The target is an ABM domain-containing protein from Pseudomonadota.

Target sequence: MILRIWRARSIGAGVERYGRHFQDRVVPDLRGRPGFLGATLSRRSVGDATELMVETRWASLDAIRAFAGEAAEAAVVEPEAREVLIDYDERVAHYEIVTEADAAPRAE

Starting nanobody, numbered sequentially along the chain: QVQLQESGGGLVQAGGSLRLSCAASGSVTSNNAMGWYRQAPGKQREFVAISLRDGTQYAGSVKGRFTISRDNAKNTVYLQMNSLEPEDTAVYYCNVSKNFKFYWGQGTQVTVSA

This is the structural model for those sequences.
């Protein structure tokens, strides 16, 4: 199981606009793709910007290649993202998941 | 390795116009966001306008009055400021975003008299 990590930065209303793009285009495009297991959008403040991280989980690197092409490390960045982001990774990071543990069955 | 040179600041009466310029040197390309922030005395630095890879954004307080533009051949960003108000008085800083870092110019003073 592979984590695919992509980082970006936004300013002002850009984080909310990217959040809508994530929900309205990124997630729907990923759903139903063979080997796609889930996605998370996270944020943190960095100086005058908000840094965003998209984490997607995949069954295999081959599933990622079917999505992103044979150069799997190349980021897939939609035009809508380029309209709202001040910076982003051109190349992503892939991590093999060695161990994973769930939280205790307690609602947040 | 990134150097920014601002120009075009000055004193203007309310209702007037100014055009700011910022030339970027070296490794800056059209893929790097360039923009303008400002800081009035006793206030925090605030966003004004930015030219992104595929678009522009403006602060609400300047939208419709200020226009950002970019000449990629010269690595230069411009801020056309129209209908200036005393509240626009600030030091205006050019900014570039490259490799997840912000680079800042030295600032240029804009003063709008009533």
């Amino acid at each position: 199981m592979i984590l695919r990590i992509w980082r970006a930065r936004s300013i002002g209303a850009g984080v909310e606009r990217y959040g809508r793009h994530f929900q309205d285009r990124v997630v729907p495009d990923l759903r139903g793709r063979p080997g796609f297991l889930g996605a998370t959008l996270s944020r943190r403040s960095v100086g005058d910007a908000t840094e965003l991280m998209v984490e997607t989980r995949w069954a295999s690197l081959d599933a990622i290649r079917a999505f992103a092409g044979e150069a799997a490390e190349a980021a897939v960045v939609e035009p809508e993202a380029r309209e709202v982001l001040i910076d982003y990774d051109e190349r992503v990071a892939h991590y093999e998941i060695v161990t994973e543990a769930d939280a205790a069955p307690r609602a947040e | 390795q990134v150097q920014l040179q601002e120009s075009g600041g000055g004193l203007v009466q309310a209702g007037g116009s100014l055009r700011l310029s910022c030339a970027a040197s070296g490794s800056v390309t059209s893929n790097n966001a360039m923009g303008w922030y400002r800081q009035a005395p006793g206030k925090q630095r605030e966003f004004v306008a930015i030219s992104l890879r595929d678009g522009t954004q403006y602060a609400g307080s300047v939208k419709g009055r200020f226009t950002i533009s970019r000449d990629n051949a010269k690595n230069t960003v411009y801020l056309q400021m129209n209908s200036l108000e005393p509240e626009d008085t600030a030091v205006y800083y050019c900014n570039v975003s490259k490799n997840f870092k912000f680079y800042w110019g030295q600032g240029t003073q804009v003063t709008v008299s009533a």

Every structure and effect on binding below is a model's computed estimate, presumably reasonable but not measured.

What the nanobody replacements I50V and F100L produce together is far weaker predicted binding. In the starting design, our first baseline, I50 in CDR2 rests against target I11 and I86. F100 in CDR3 lies across target R7 to R9 and D87 to D89, with backbone hydrogen bonds to R9 and D87. The mutant cannot be placed reliably on the target. Smaller side chains may cover these surfaces poorly, but neither replacement can be singled out.

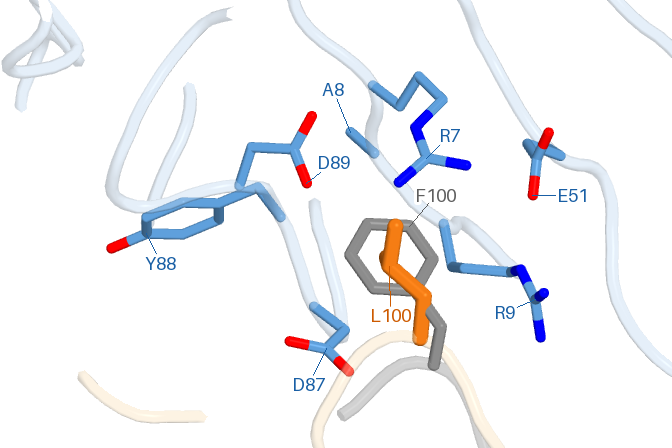
F100L beside target R7, A8, R9, E51, D87, Y88 and D89, with the old side chain gray, the new one orange and target residues blue. These views use one predicted model apiece and draw its polar contacts as dashes; the discussion ignores those that don't recur across predictions.

According to the prediction, the K98G mutant binds far worse than the baseline. K98 in CDR3 only grazes target D87, and the mutant has no dependable bound model, so contacts do not explain the loss. Glycine may make the loop too flexible.

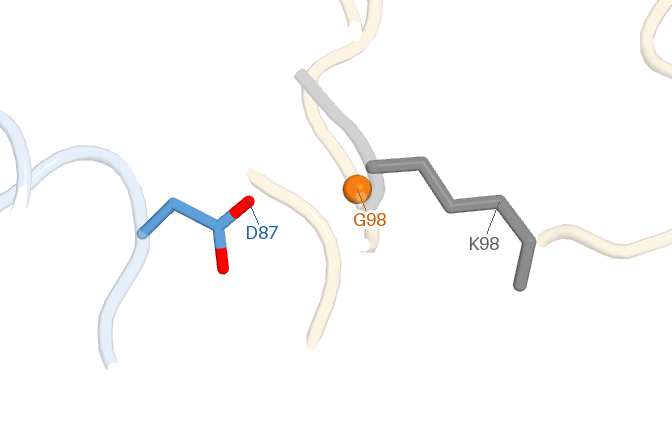
K98G beside target D87.

The computed verdict on S97K is greatly reduced binding. The small S97 in CDR3 sits against target I86 and hydrogen-bonds to D87. Lysine might seem a good partner for that aspartate, yet no convincing complex forms in the model, perhaps because the long side chain lacks room.

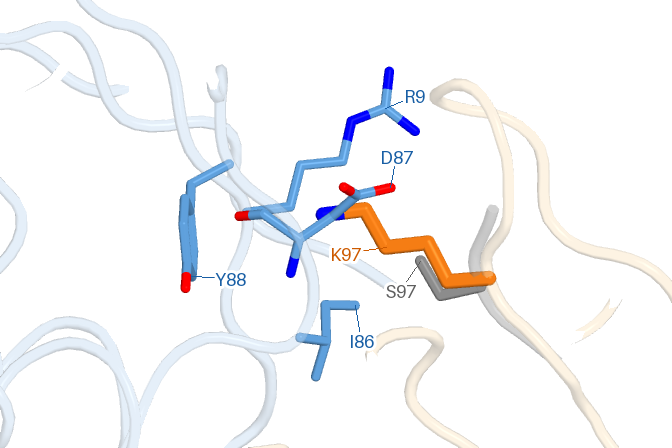
S97K overlaid on the baseline pose, with target R9, I86, D87 and Y88.

For L52V with R53E, the predicted call is better binding. In CDR2, L52 touches target V84 and I86, whereas V52 meets E83, L85 and I86. Reversing the charge at binder position 53 trades a salt bridge with target E90 for packing and a salt bridge with R82, while keeping a hydrogen bond to Y88. Binder Q57 also gains a hydrogen bond to the backbone of target G14. Either replacement could be responsible, and both enter the baseline.

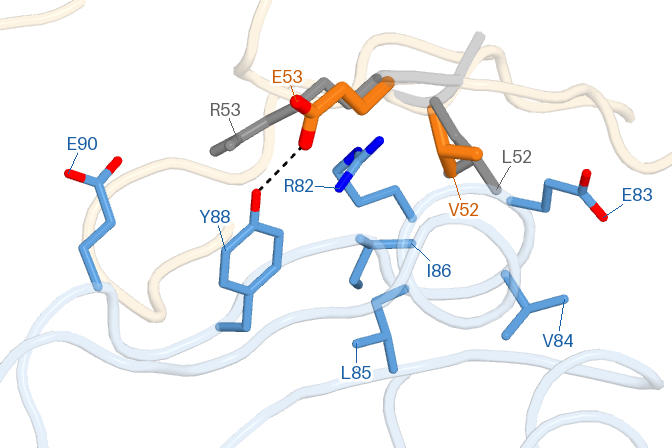
L52V and R53E with target R82 to I86, Y88 and E90.

As far as predicted binding goes, S97N with F100S is severely detrimental. This mutant alters the CDR3 serine that hydrogen-bonds to target D87 and removes the ring covering the target strands around R9 and Y88. Its placement is uncertain. Serine plausibly leaves that broad patch bare, though the larger asparagine may also fit badly.

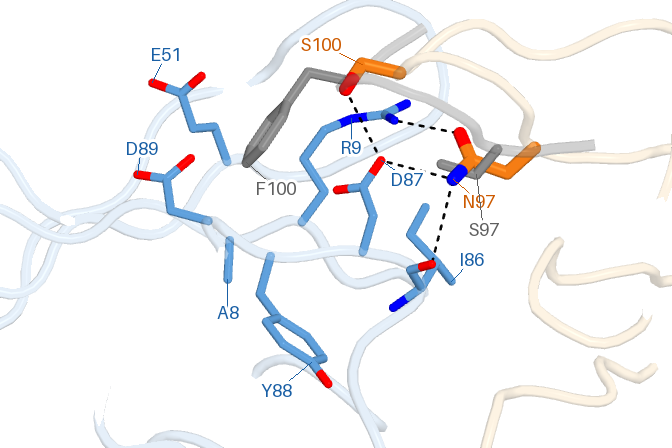
F100S and S97N with target A8, R9, E51 and I86 to D89.

What V52L with Q57M produces is essentially unaltered predicted binding. The restored leucine touches target V84 in place of E83, keeping L85 and I86. M57 exchanges the hydrogen bond to target G14 for packing against I11, G14 and V84, and binder E53 loses its salt bridge to target R82. New packing may offset the lost polar contacts. The baseline stays as it is.

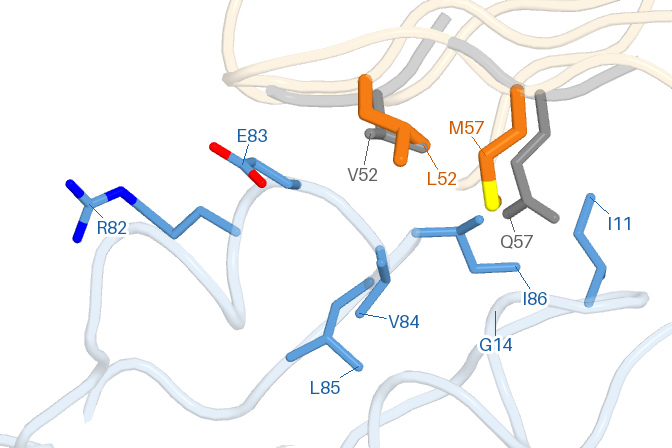
V52L and Q57M with target I11, G14 and R82 to I86.

According to the prediction, the mutant carrying E53Q, Q57L and F100R binds better than the baseline. Q53 gives up the salt bridge but still leans on target R82 and hydrogen-bonds to Y88. L57 swaps a hydrogen bond for nonpolar contact with target G14 and V84.

R100 replaces broad aromatic packing with salt bridges to target E51, D87 and D89. Arginine seems to suit this acidic patch, despite the positive charge of target R9 nearby. Elsewhere, binder Y37 gains a hydrogen bond to the backbone of target D48, while binder I50 and S97 lose their packing against target I11 and I86, respectively. The credit cannot be divided, and all three replacements join the baseline.

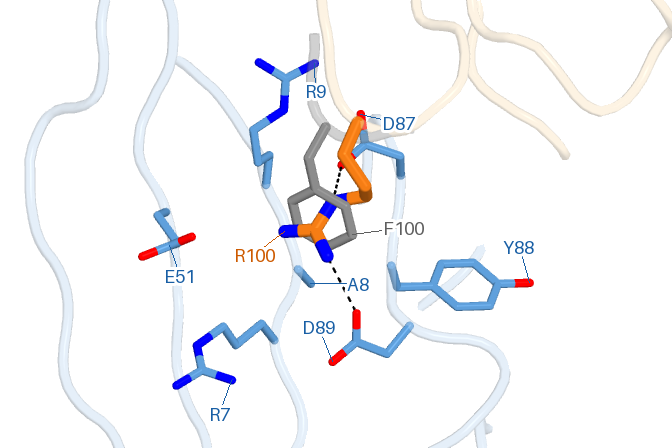
F100R with target R7 to R9, E51 and D87 to D89.

The predicted verdict on Q53W is sharply reduced binding. Tryptophan still touches target R82, but the hydrogen bond to Y88 disappears. Arginine, glutamate and glutamine all make that bond from this CDR2 position, which suggests that it matters more than a particular charge. The ring's bulk may add to the cost.

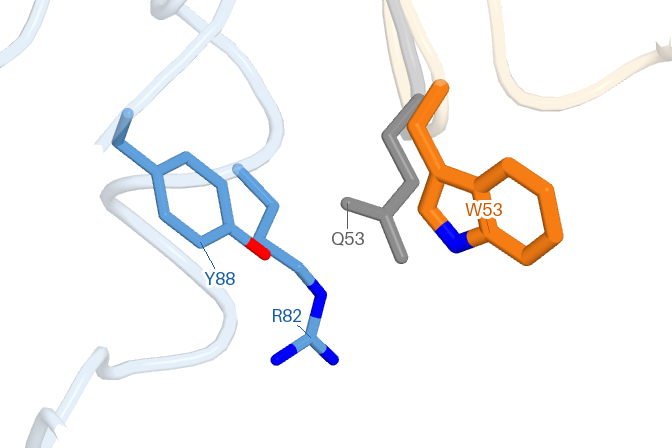
Q53W with target R82 and Y88.

For G55S with R100Y, the computed call is much worse binding. G55 in CDR2 only brushes target R82 and E83, while R100 pairs with the target's acidic patch. No trustworthy bound arrangement emerges. Tyrosine cannot form those salt bridges, but phenylalanine is accommodated here earlier, so losing glycine's backbone freedom could matter too.

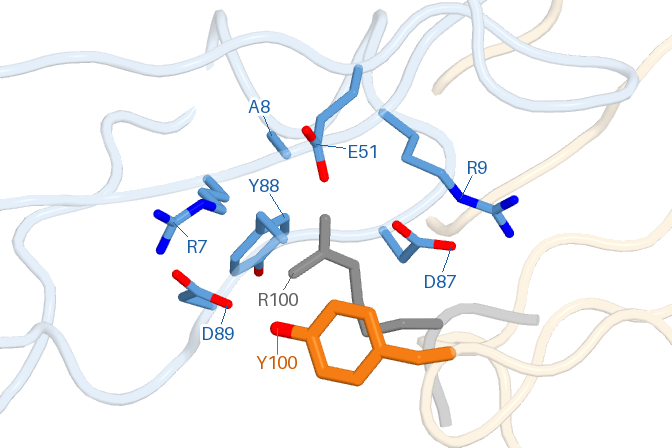
R100Y overlaid on the baseline pose, with target R7 to R9, E51 and D87 to D89.

As far as binding the target goes, V52L with T56W is predicted to be highly detrimental. V52 nestles against target E83, L85 and I86, and T56, also in CDR2, scarcely reaches R17 and E83. The model finds no reliable fit. Leucine at position 52 is tolerated in earlier designs, so suspicion falls on the bulky tryptophan, although it is not tested alone.

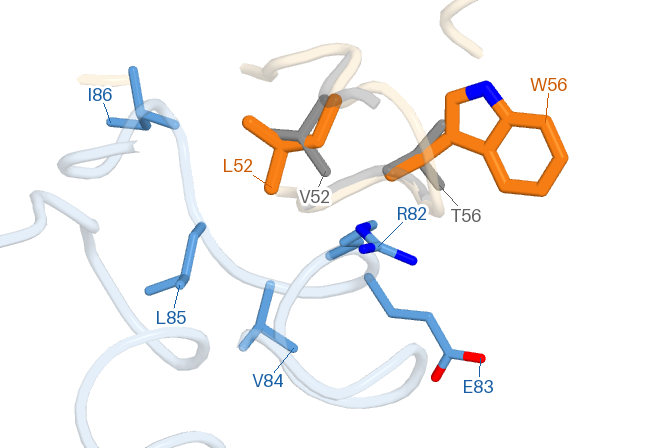
V52L and T56W overlaid on the baseline pose, with target R82 to I86.

What I50T produces in the model is much weaker binding. Binder I50 rests on target I86, whereas T50 touches I11 instead. A shorter, more polar side chain probably makes a poor partner for these isoleucines.

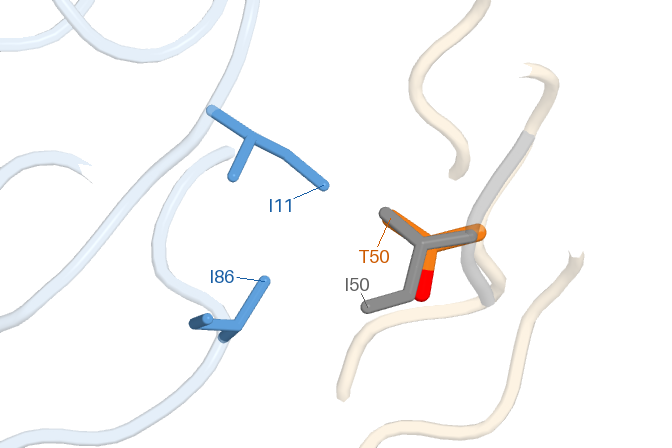
I50T with target I11 and I86.

According to the prediction, the A33D mutant binds far worse than the baseline. The methyl group of A33 in CDR1 sits against target I86, and with aspartate the binder has no clear placement. A likely reason is the cost of pressing a larger, charged group against a hydrophobic side chain, with the target's acidic D87 next door.

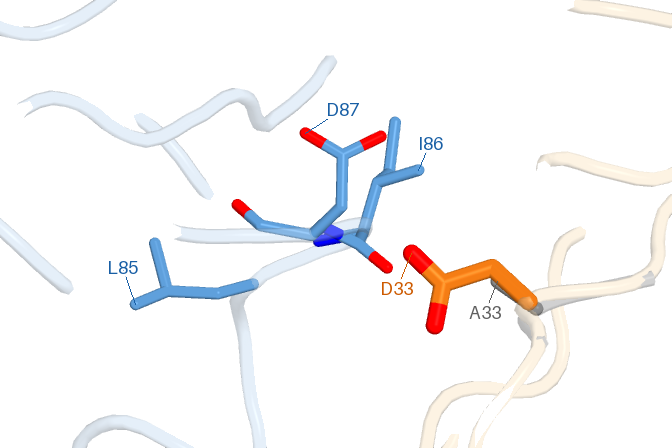
A33D overlaid on the baseline pose, with target L85, I86 and D87.

The modelled verdict on D54N, G55D and T56I together is greatly reduced binding. Binder D54 lies against target R82 and E83 and shares a main-chain hydrogen bond with R82, while G55 and T56 make only glancing contact. The mutant's contacts cannot be assigned with confidence. Changing consecutive residues, including a glycine, may reshape the CDR2 turn.

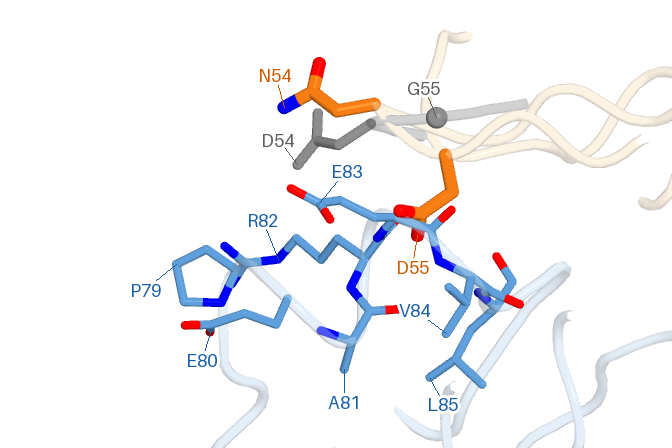
D54N and G55D overlaid on the baseline pose, with target P79 to L85.

For F102L, the predicted call is far worse binding. The ring of F102 in CDR3 covers target D48, A49 and I86, but leucine merely skims R9. Binder R100 also ends up near the like charge of target R7. Being hydrophobic is apparently not enough here without the ring's reach and flat face.

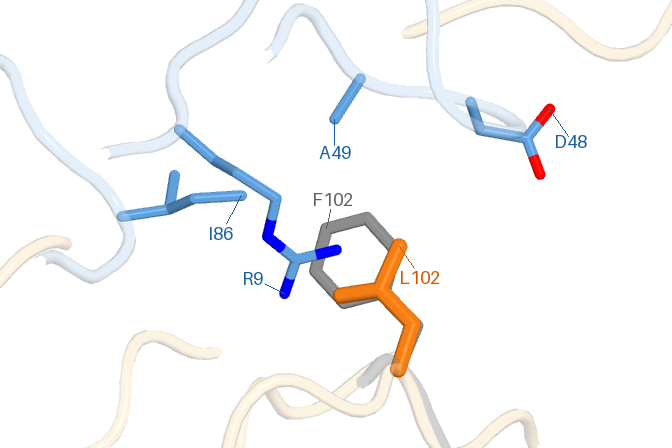
F102L with target R9, D48, A49 and I86.

As far as expected binding goes, A33Y with D54H is very harmful. Rings replace both the alanine against target I86 and the aspartate beside target R82 and E83, and the model cannot settle on a complex. Crowding at binder position 33 is plausible, but the histidine may contribute.

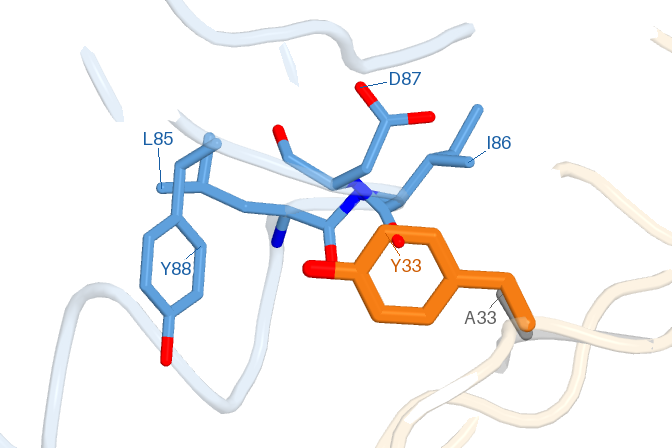
A33Y overlaid on the baseline pose, with target L85 to Y88.

What D54L produces is tighter predicted binding. L54 keeps the main-chain hydrogen bond to target R82 and the packing against R82 and E83, and it also reaches P79. Binder V52 adds contact with target V84, and binder F102 with target R9. Leucine probably suits the proline and the nonpolar stems of this helix's side chains, while removing a negative charge near target E83. The replacement is kept.

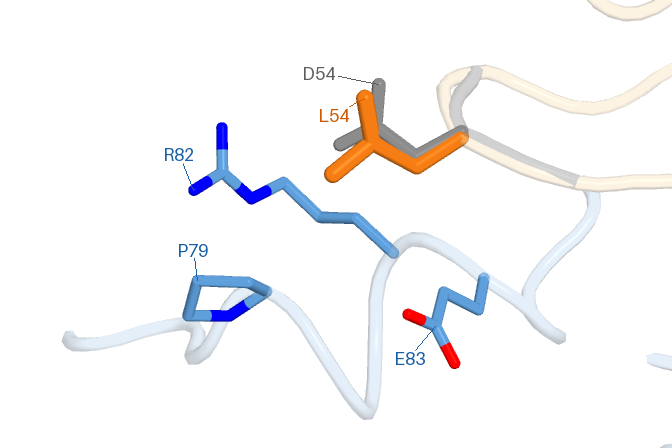
D54L with target P79, R82 and E83.

The best design overall carries L52V, R53Q, D54L, Q57L and F100R. It is predicted to bind far better than the starting nanobody, with a confidently modelled interface.

Final sequence: QVQLQESGGGLVQAGGSLRLSCAASGSVTSNNAMGWYRQAPGKQREFVAISVQLGTLYAGSVKGRFTISRDNAKNTVYLQMNSLEPEDTAVYYCNVSKNRKFYWGQGTQVTVSA

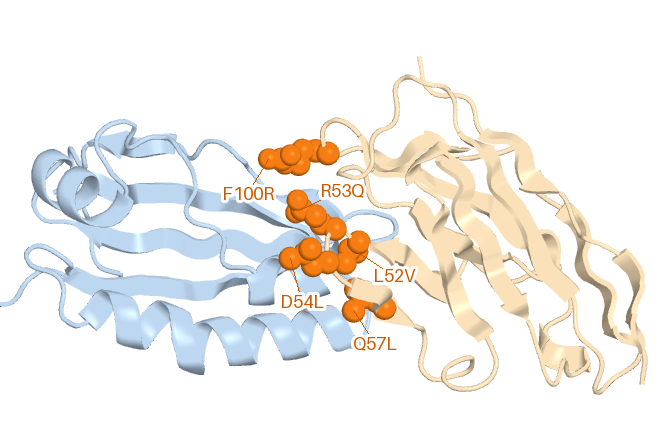
The final complex, with the target pale blue, the binder pale orange and side chains that differ from the start as orange spheres.

The predictions favor a binder that surrounds target I86 with well-fitted nonpolar side chains: a small A33, aliphatic I50 and V52, and an aromatic F102. Toward the target's helices, they favor leucine at binder position 54, against P79, R82 and E83, and the best design has another at 57, against G14 and V84. Binder position 53 appears to need a polar side chain that hydrogen-bonds to target Y88.

At the target's acidic patch, the favored combination is a small S97 that hydrogen-bonds to D87 and a positive R100, which in the final model lies against D87 and Y88 and forms a salt bridge with D89. The binder's framework completes the interface, with F47 on target I11 and Y37, R45 and W104 around target D48, though these positions are never varied.

The predictions argue against charge at binder position 33, a smaller polar residue at 50, tryptophan at 53, lysine at 97, glycine at 98 and loss of the ring at 102. Replacing G55 or T56 also calls for caution, although that evidence comes only from combined replacements.